Interviewer: The target is a BolA family transcriptional regulator from unclassified Alphaproteobacteria.

Target sequence: MSLRERIISILTKELTPIYINVVDFSEKHRGHAGYGEKGESHFDVVVVSDRFSGKSRVERQKLVYGFLAEEMKTQIHALTLKTLTVEEADKRQLFQ

Starting minibinder: DKKKKYKEVLKILKIFKKKLKKGKGKTKKKVEIIIKKLIKEFEDDDDIKFILYKLLIAVENGKDPKFIIDAFENMIEILEEEIEKQ

Co-folded model of the target and the binder:
């Protein structure tokens, strides 16, 4: 199971999101050139869940980082997060 | 209070983002030093410390300047949204 798939699995289990998108920037845009792929493990995560209702933006960040604590210690080098309720995602036209 | 603290931190982070975009060799180290000082100044505010620790990690570990700038943009957006909701 890839790290991307594990992130999706953990967040789906914990947040029951109506939308989740995880992009792994460390691998997607390199052709194999015969030298190491030792870039940063950088993930961009957008997760939409009503489990964020009543929580500040910082509280949501803390919650998600807590769910991924083990992965952040060893495998995830960098993480950027958008953590939205359904109402907030609608206002931003994320679903278009 | 908390809104005042968020506005103060927001101003500083915007300055750091601008300086990091101009990207002189010692800018990253100077930003790191000031973030550590801010963490001590705001040690009684867990939310501000969380933001500052995440940015410190990005500055210390980031090899790509774009990643560091993106991390600052993310935290700036979080602070702006928190300020508007208060």

Designer: All structures and binding changes here are computed, and none is confirmed by measurement.

Interviewer: Round one is F67I in the binder, where the phenylalanine rests against target H42 and A78. What happens?

Designer: It is predicted to be neutral, so the parent stays. Isoleucine keeps H42 and trades target A78 for E40, apparently an even exchange.

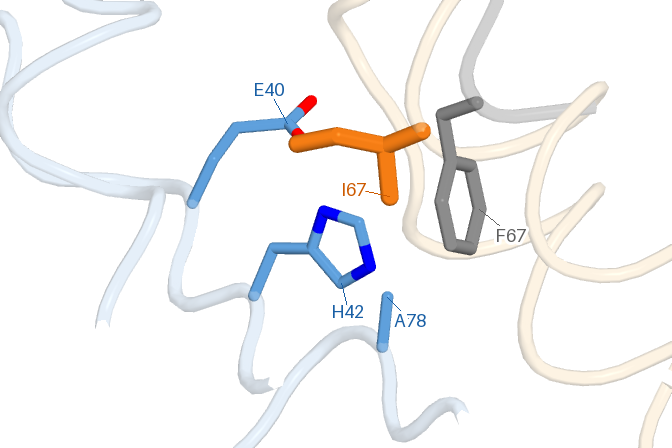
F67I near target E40, H42 and A78, with the old side chain gray, the new one orange and target residues blue. Here and below, any dashes link polar atoms that lie close in one sampled model; the text goes by what most predictions agree on, which may be fewer bonds.

Interviewer: What about E82D? The glutamate lies against target S56 and R57, hydrogen-bonding to the R57 backbone.

Designer: Predicted affinity increases, and this becomes the parent. Aspartate keeps those contacts and adds a bond to the target's V58 backbone, while binder I78 now meets V58. A target helix begins here, and the shorter acid probably caps its exposed backbone NH groups more neatly.

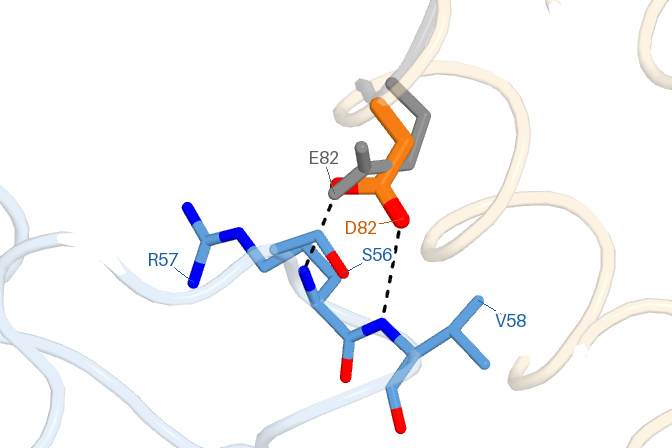
E82D beside target S56, R57 and V58.

Interviewer: Next is F50M/D82R. F50 sits against target Q61, K62 and Y65, and D82 caps that helix.

Designer: The pair is computed to be strongly unfavorable and is dropped. No reliable binding pose emerges. Losing the aromatic ring could matter, as could placing a positive charge by target R57, but their effects can't be separated.

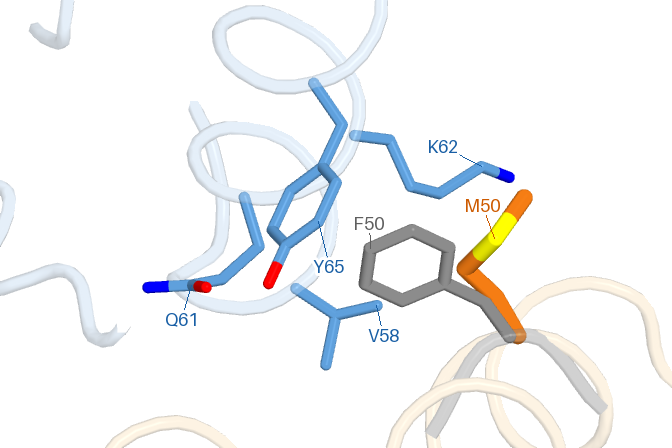
F50M, overlaid on the parent's pose, with target V58, Q61, K62 and Y65.

Interviewer: And D47E? That aspartate touches target V58 and forms a salt bridge with K62.

Designer: It is expected to be a much weaker binder, so D47 stays. The complex can't be placed with confidence. Since the charge is unchanged, the extra length may be the problem.

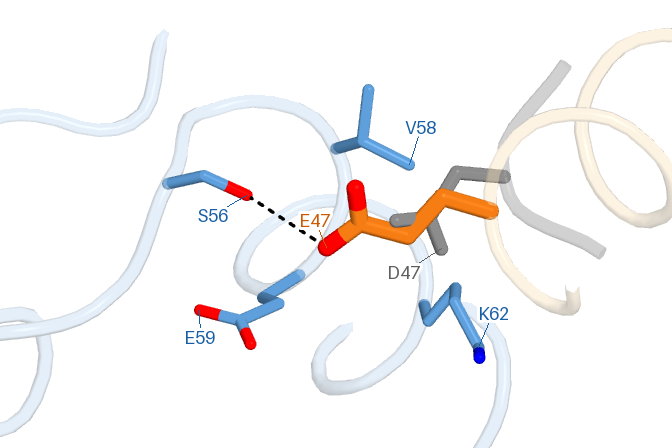
D47E with target S56, V58, E59 and K62.

Interviewer: In Y6R/M75V, the old residues only graze target V58 and Q61, respectively. How does it fare?

Designer: Predicted affinity is about the same, and the parent stands. Neither new residue holds a steady contact. Gains elsewhere, including bonds from binder N61 to target H42 and H77, may offset lost contacts with target T80 and R92.

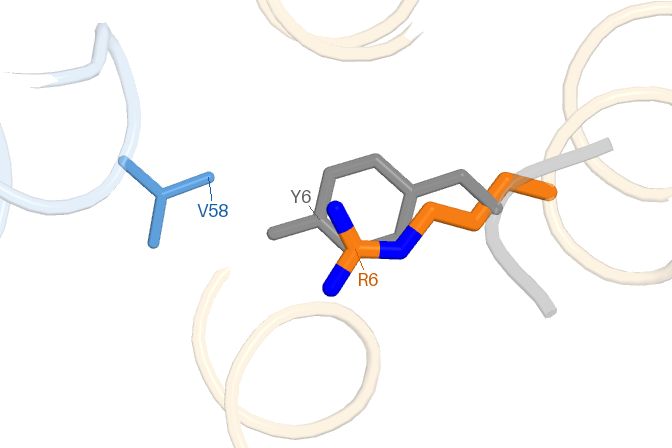
Y6R near target V58.

Interviewer: F50H/D82N changes the ring beside target Y65 and the acid bonded to the R57 and V58 backbone. The result?

Designer: A far poorer predicted binder, which is discarded. Its pose is uncertain. Histidine is more polar than phenylalanine and asparagine lacks the charge, so either could be responsible.

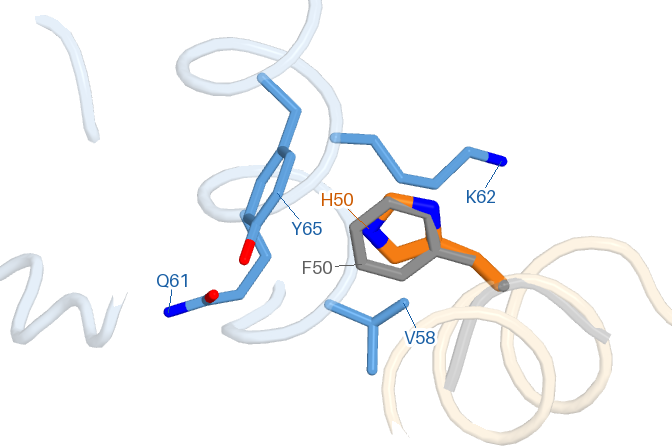
F50H, overlaid on the parent's pose, with target V58, Q61, K62 and Y65.

Interviewer: Then comes G62N/K85E. The loop glycine has no steady contact, and the lysine sits near the target's positive R60.

Designer: This is computed to be favorable, and both changes carry forward. N62 hydrogen-bonds to target H42. E85 has no stable partner in this model, but the repulsion is gone. Either change may contribute.

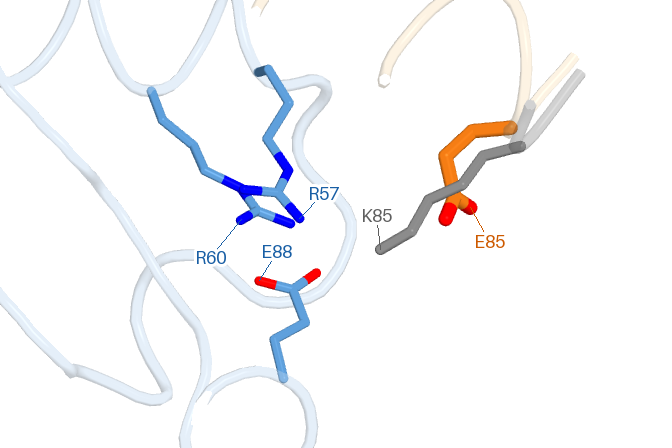
K85E with target R57, R60 and E88.

Interviewer: What of N62I/D64M? N62 has that bond to target H42, while D64 makes no lasting contact.

Designer: Predicted affinity increases, giving a new parent. I62 settles against target A78 and M64 against Y35. Added nonpolar contact from the loop plausibly outweighs the lost bond, though neither change can be credited alone.

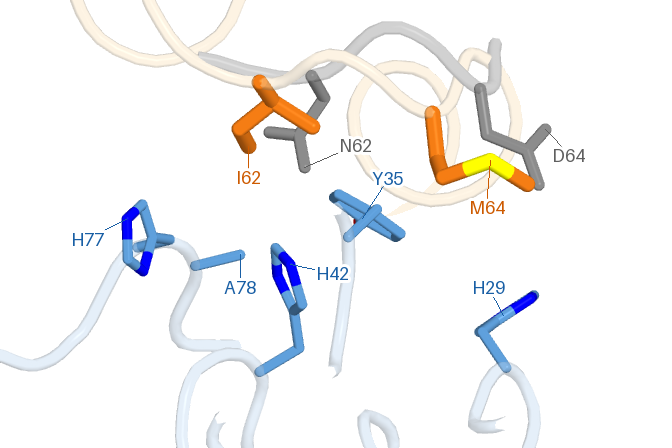
N62I/D64M with target H29, Y35, H42, H77 and A78.

Interviewer: Now D82N by itself, at the aspartate capping target R57 and V58?

Designer: It is predicted to be highly deleterious, so D82 remains. Asparagine keeps the R57 backbone bond but loses the V58 bond and the packing. The shapes are so similar that the carboxylate itself seems important, as suits a helix's partially positive end.

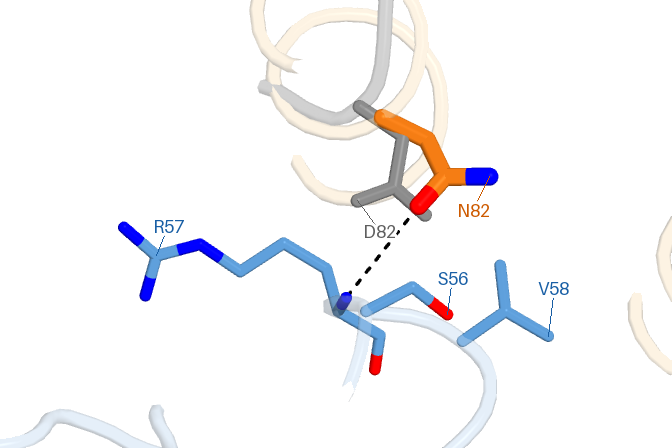
D82N beside target S56, R57 and V58.

Interviewer: Consider N74L/E77P. N74 touches target T80 and bonds to the L81 backbone, and E77 pairs with target K82.

Designer: Predicted affinity decreases sharply, and the parent is kept. No dependable pose is found. Leucine's side chain can't hydrogen-bond to the target strand, while proline removes the charge and may distort the binder's helix.

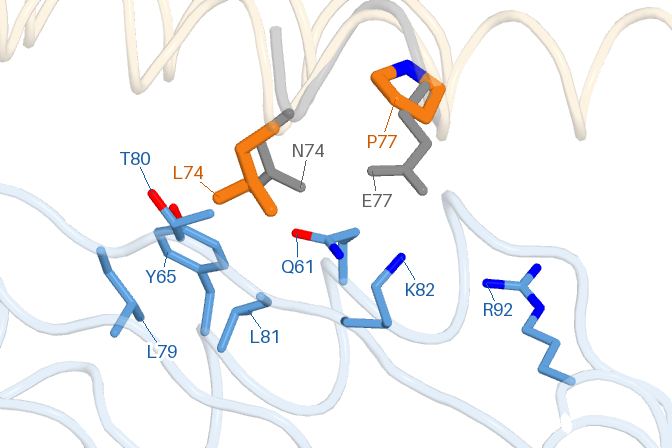
N74L/E77P, overlaid on the parent's pose, with target Q61, Y65, T80, L81 and K82.

Interviewer: How about I78E/E81Q? I78 nestles among target R57, V58 and Q61, and E81 forms salt bridges with R57 and R92.

Designer: This is a poorer predicted binder and isn't kept. E78 pairs with R57 and bonds to Q61, and binder K54 gains hydrogen bonds. But I78's V58 contact and E81's bridges vanish, as does the bridge from binder E77 to target K82. The new polar contacts apparently don't compensate.

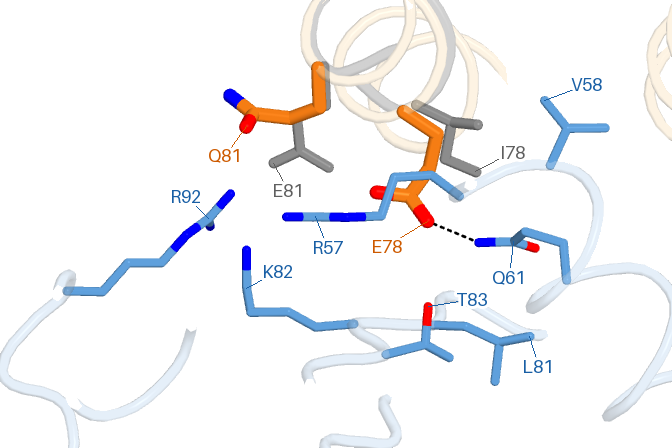
I78E/E81Q with target R57, V58, Q61, K82 and R92.

Interviewer: And D82W, replacing the aspartate next to target S56, R57 and V58?

Designer: It is computed to be very unfavorable, so the aspartate stays. The model finds no convincing pose. Tryptophan is probably too bulky, and it can't accept those backbone hydrogen bonds.

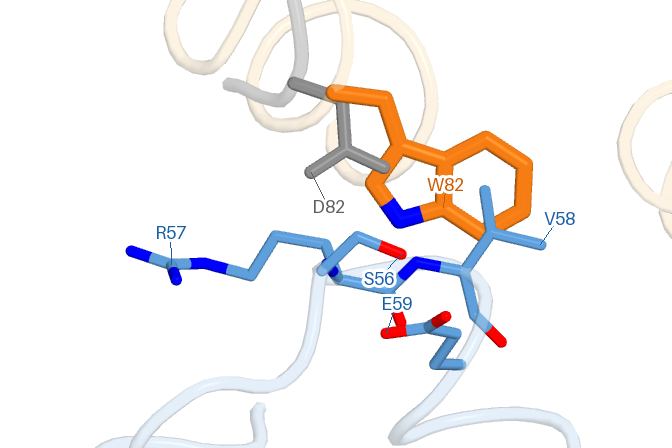
D82W, overlaid on the parent's pose, with target S56, R57, V58 and E59.

Interviewer: A71V alters an alanine with no consistent target contact. What follows?

Designer: It is expected to be a stronger binder and becomes the parent. Valine reaches target A78, likely filling a small gap. Binder M64 also gains contact with target E27, and binder M75 with target Y65.

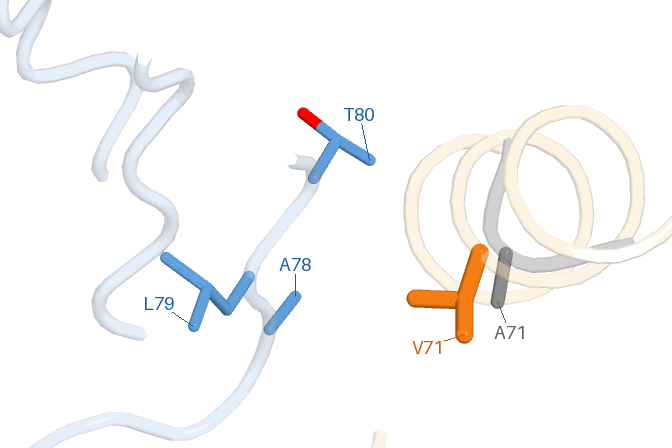
A71V with target A78, L79 and T80.

Interviewer: Next, K54T/I62N. K54 leans on target Y65, and I62 on H77 and A78.

Designer: Together they are predicted to be neutral, leaving the parent in place. T54 still touches Y65, and N62 touches H77 and bonds to its backbone. A few contacts elsewhere go, but both positions seem to have some latitude.

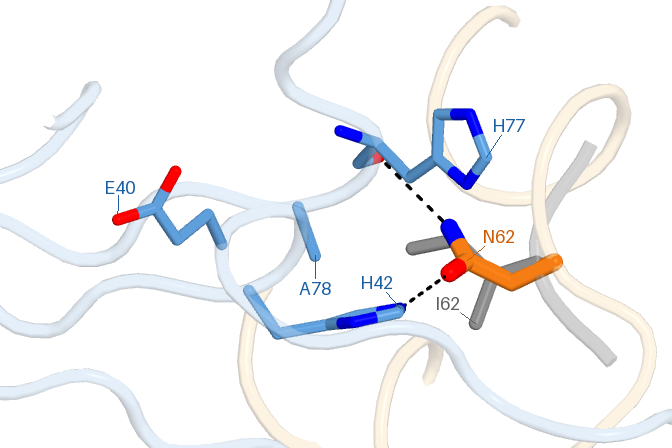
I62N with target E40, H42, H77 and A78.

Interviewer: What does N61R do? The binder's asparagine just brushes target E40 and H77.

Designer: Predicted affinity hardly moves, so N61 stays. Arginine bonds to the target's M72 backbone, perhaps gaining too little to repay fixing a long, flexible side chain in place.

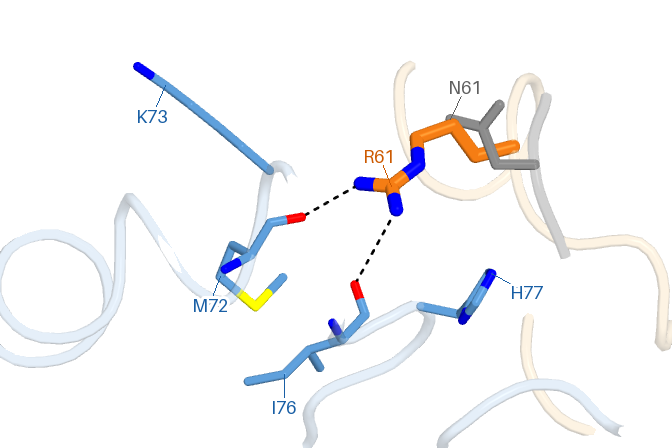
N61R with target M72, K73, I76 and H77.

Interviewer: Take N74F/E85W. N74 bonds to the target's L81 backbone, and E85 now bridges to target R57, though it lies near the like-charged E88.

Designer: The variant is a much poorer predicted binder and is set aside. F74 lies against target T80 and K82, and W85 against G54 and K55. The backbone bond and salt bridge are lost, along with the packing by binder M64 and M75. Bulk seems a poor substitute, though the blame can't be divided.

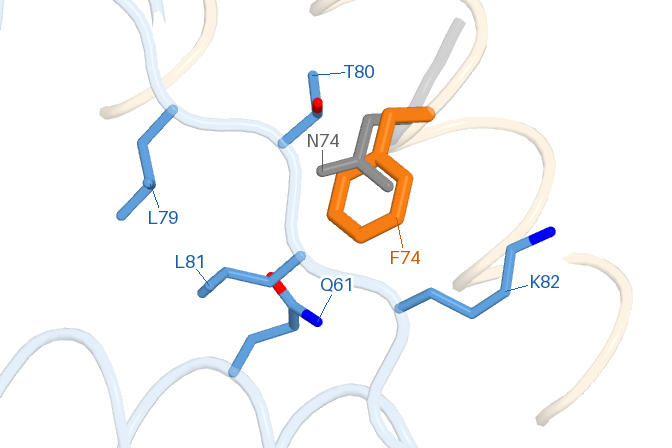
N74F with target Q61, L79, T80, L81 and K82.

Interviewer: And F67N? In this parent, the ring contacts target E27, E40, H42 and A78.

Designer: It is computed to make little difference, so F67 is retained. Asparagine hydrogen-bonds to E40 and H42, which may balance the lost packing. As with isoleucine, the position appears tolerant.

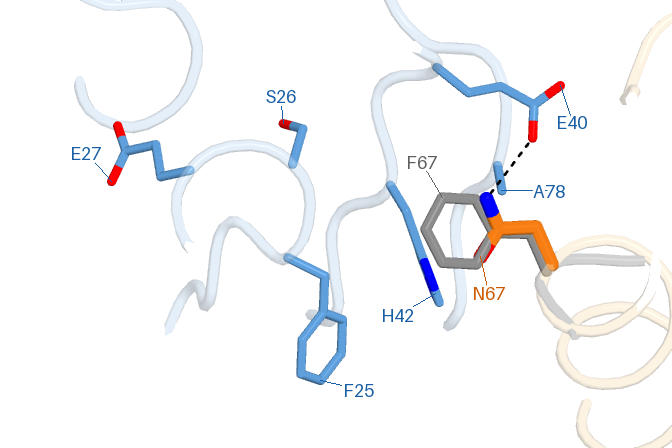
F67N with target E27, E40, H42 and A78.

Interviewer: Which design comes out best overall?

Designer: The one carrying G62I/D64M/A71V/E82D/K85E. It is expected to be a much stronger binder than the start, and its modelled interface is confident.

Final sequence: DKKKKYKEVLKILKIFKKKLKKGKGKTKKKVEIIIKKLIKEFEDDDDIKFILYKLLIAVENIKMPKFIIDVFENMIEILEEDIEEQ

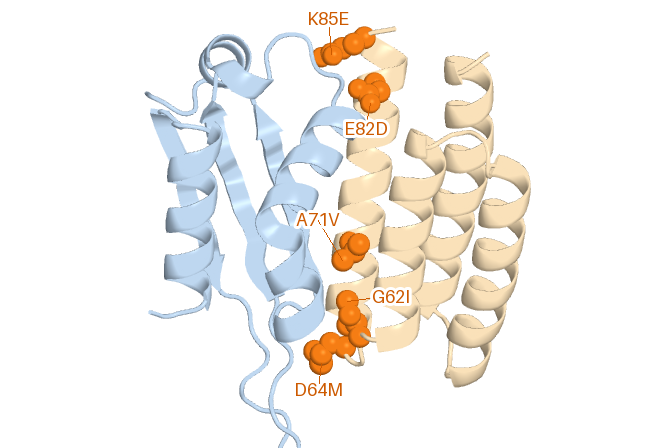
The final complex, with the target pale blue, the binder pale orange and side chains that differ from the start as orange spheres.

Interviewer: So what does this target want from a binder?

Designer: The predictions favor short acids at two binder positions: D82 to cap the target helix at R57 and V58, and D47 to pair with target K62. Glutamate does worse at both, and an amide or a bulky ring at 82 is very costly.

They also favor modest nonpolar packing near target A78, most clearly from V71, with I62 and M64 helpful as a pair. Binder positions 61 and 67 are forgiving, and 54 and 62 may be.

Other preferences rest on combined changes and are less certain. Binder F50 and I78 supply nonpolar contact along the target helix, N74 bonds to the target's L81 backbone, and acids at 77, 81 and 85 face target K82, R57 and R92. The predictions argue against positive charge near target R57, proline in the binder's contacting helix, and trading well-placed polar bonds for bulk.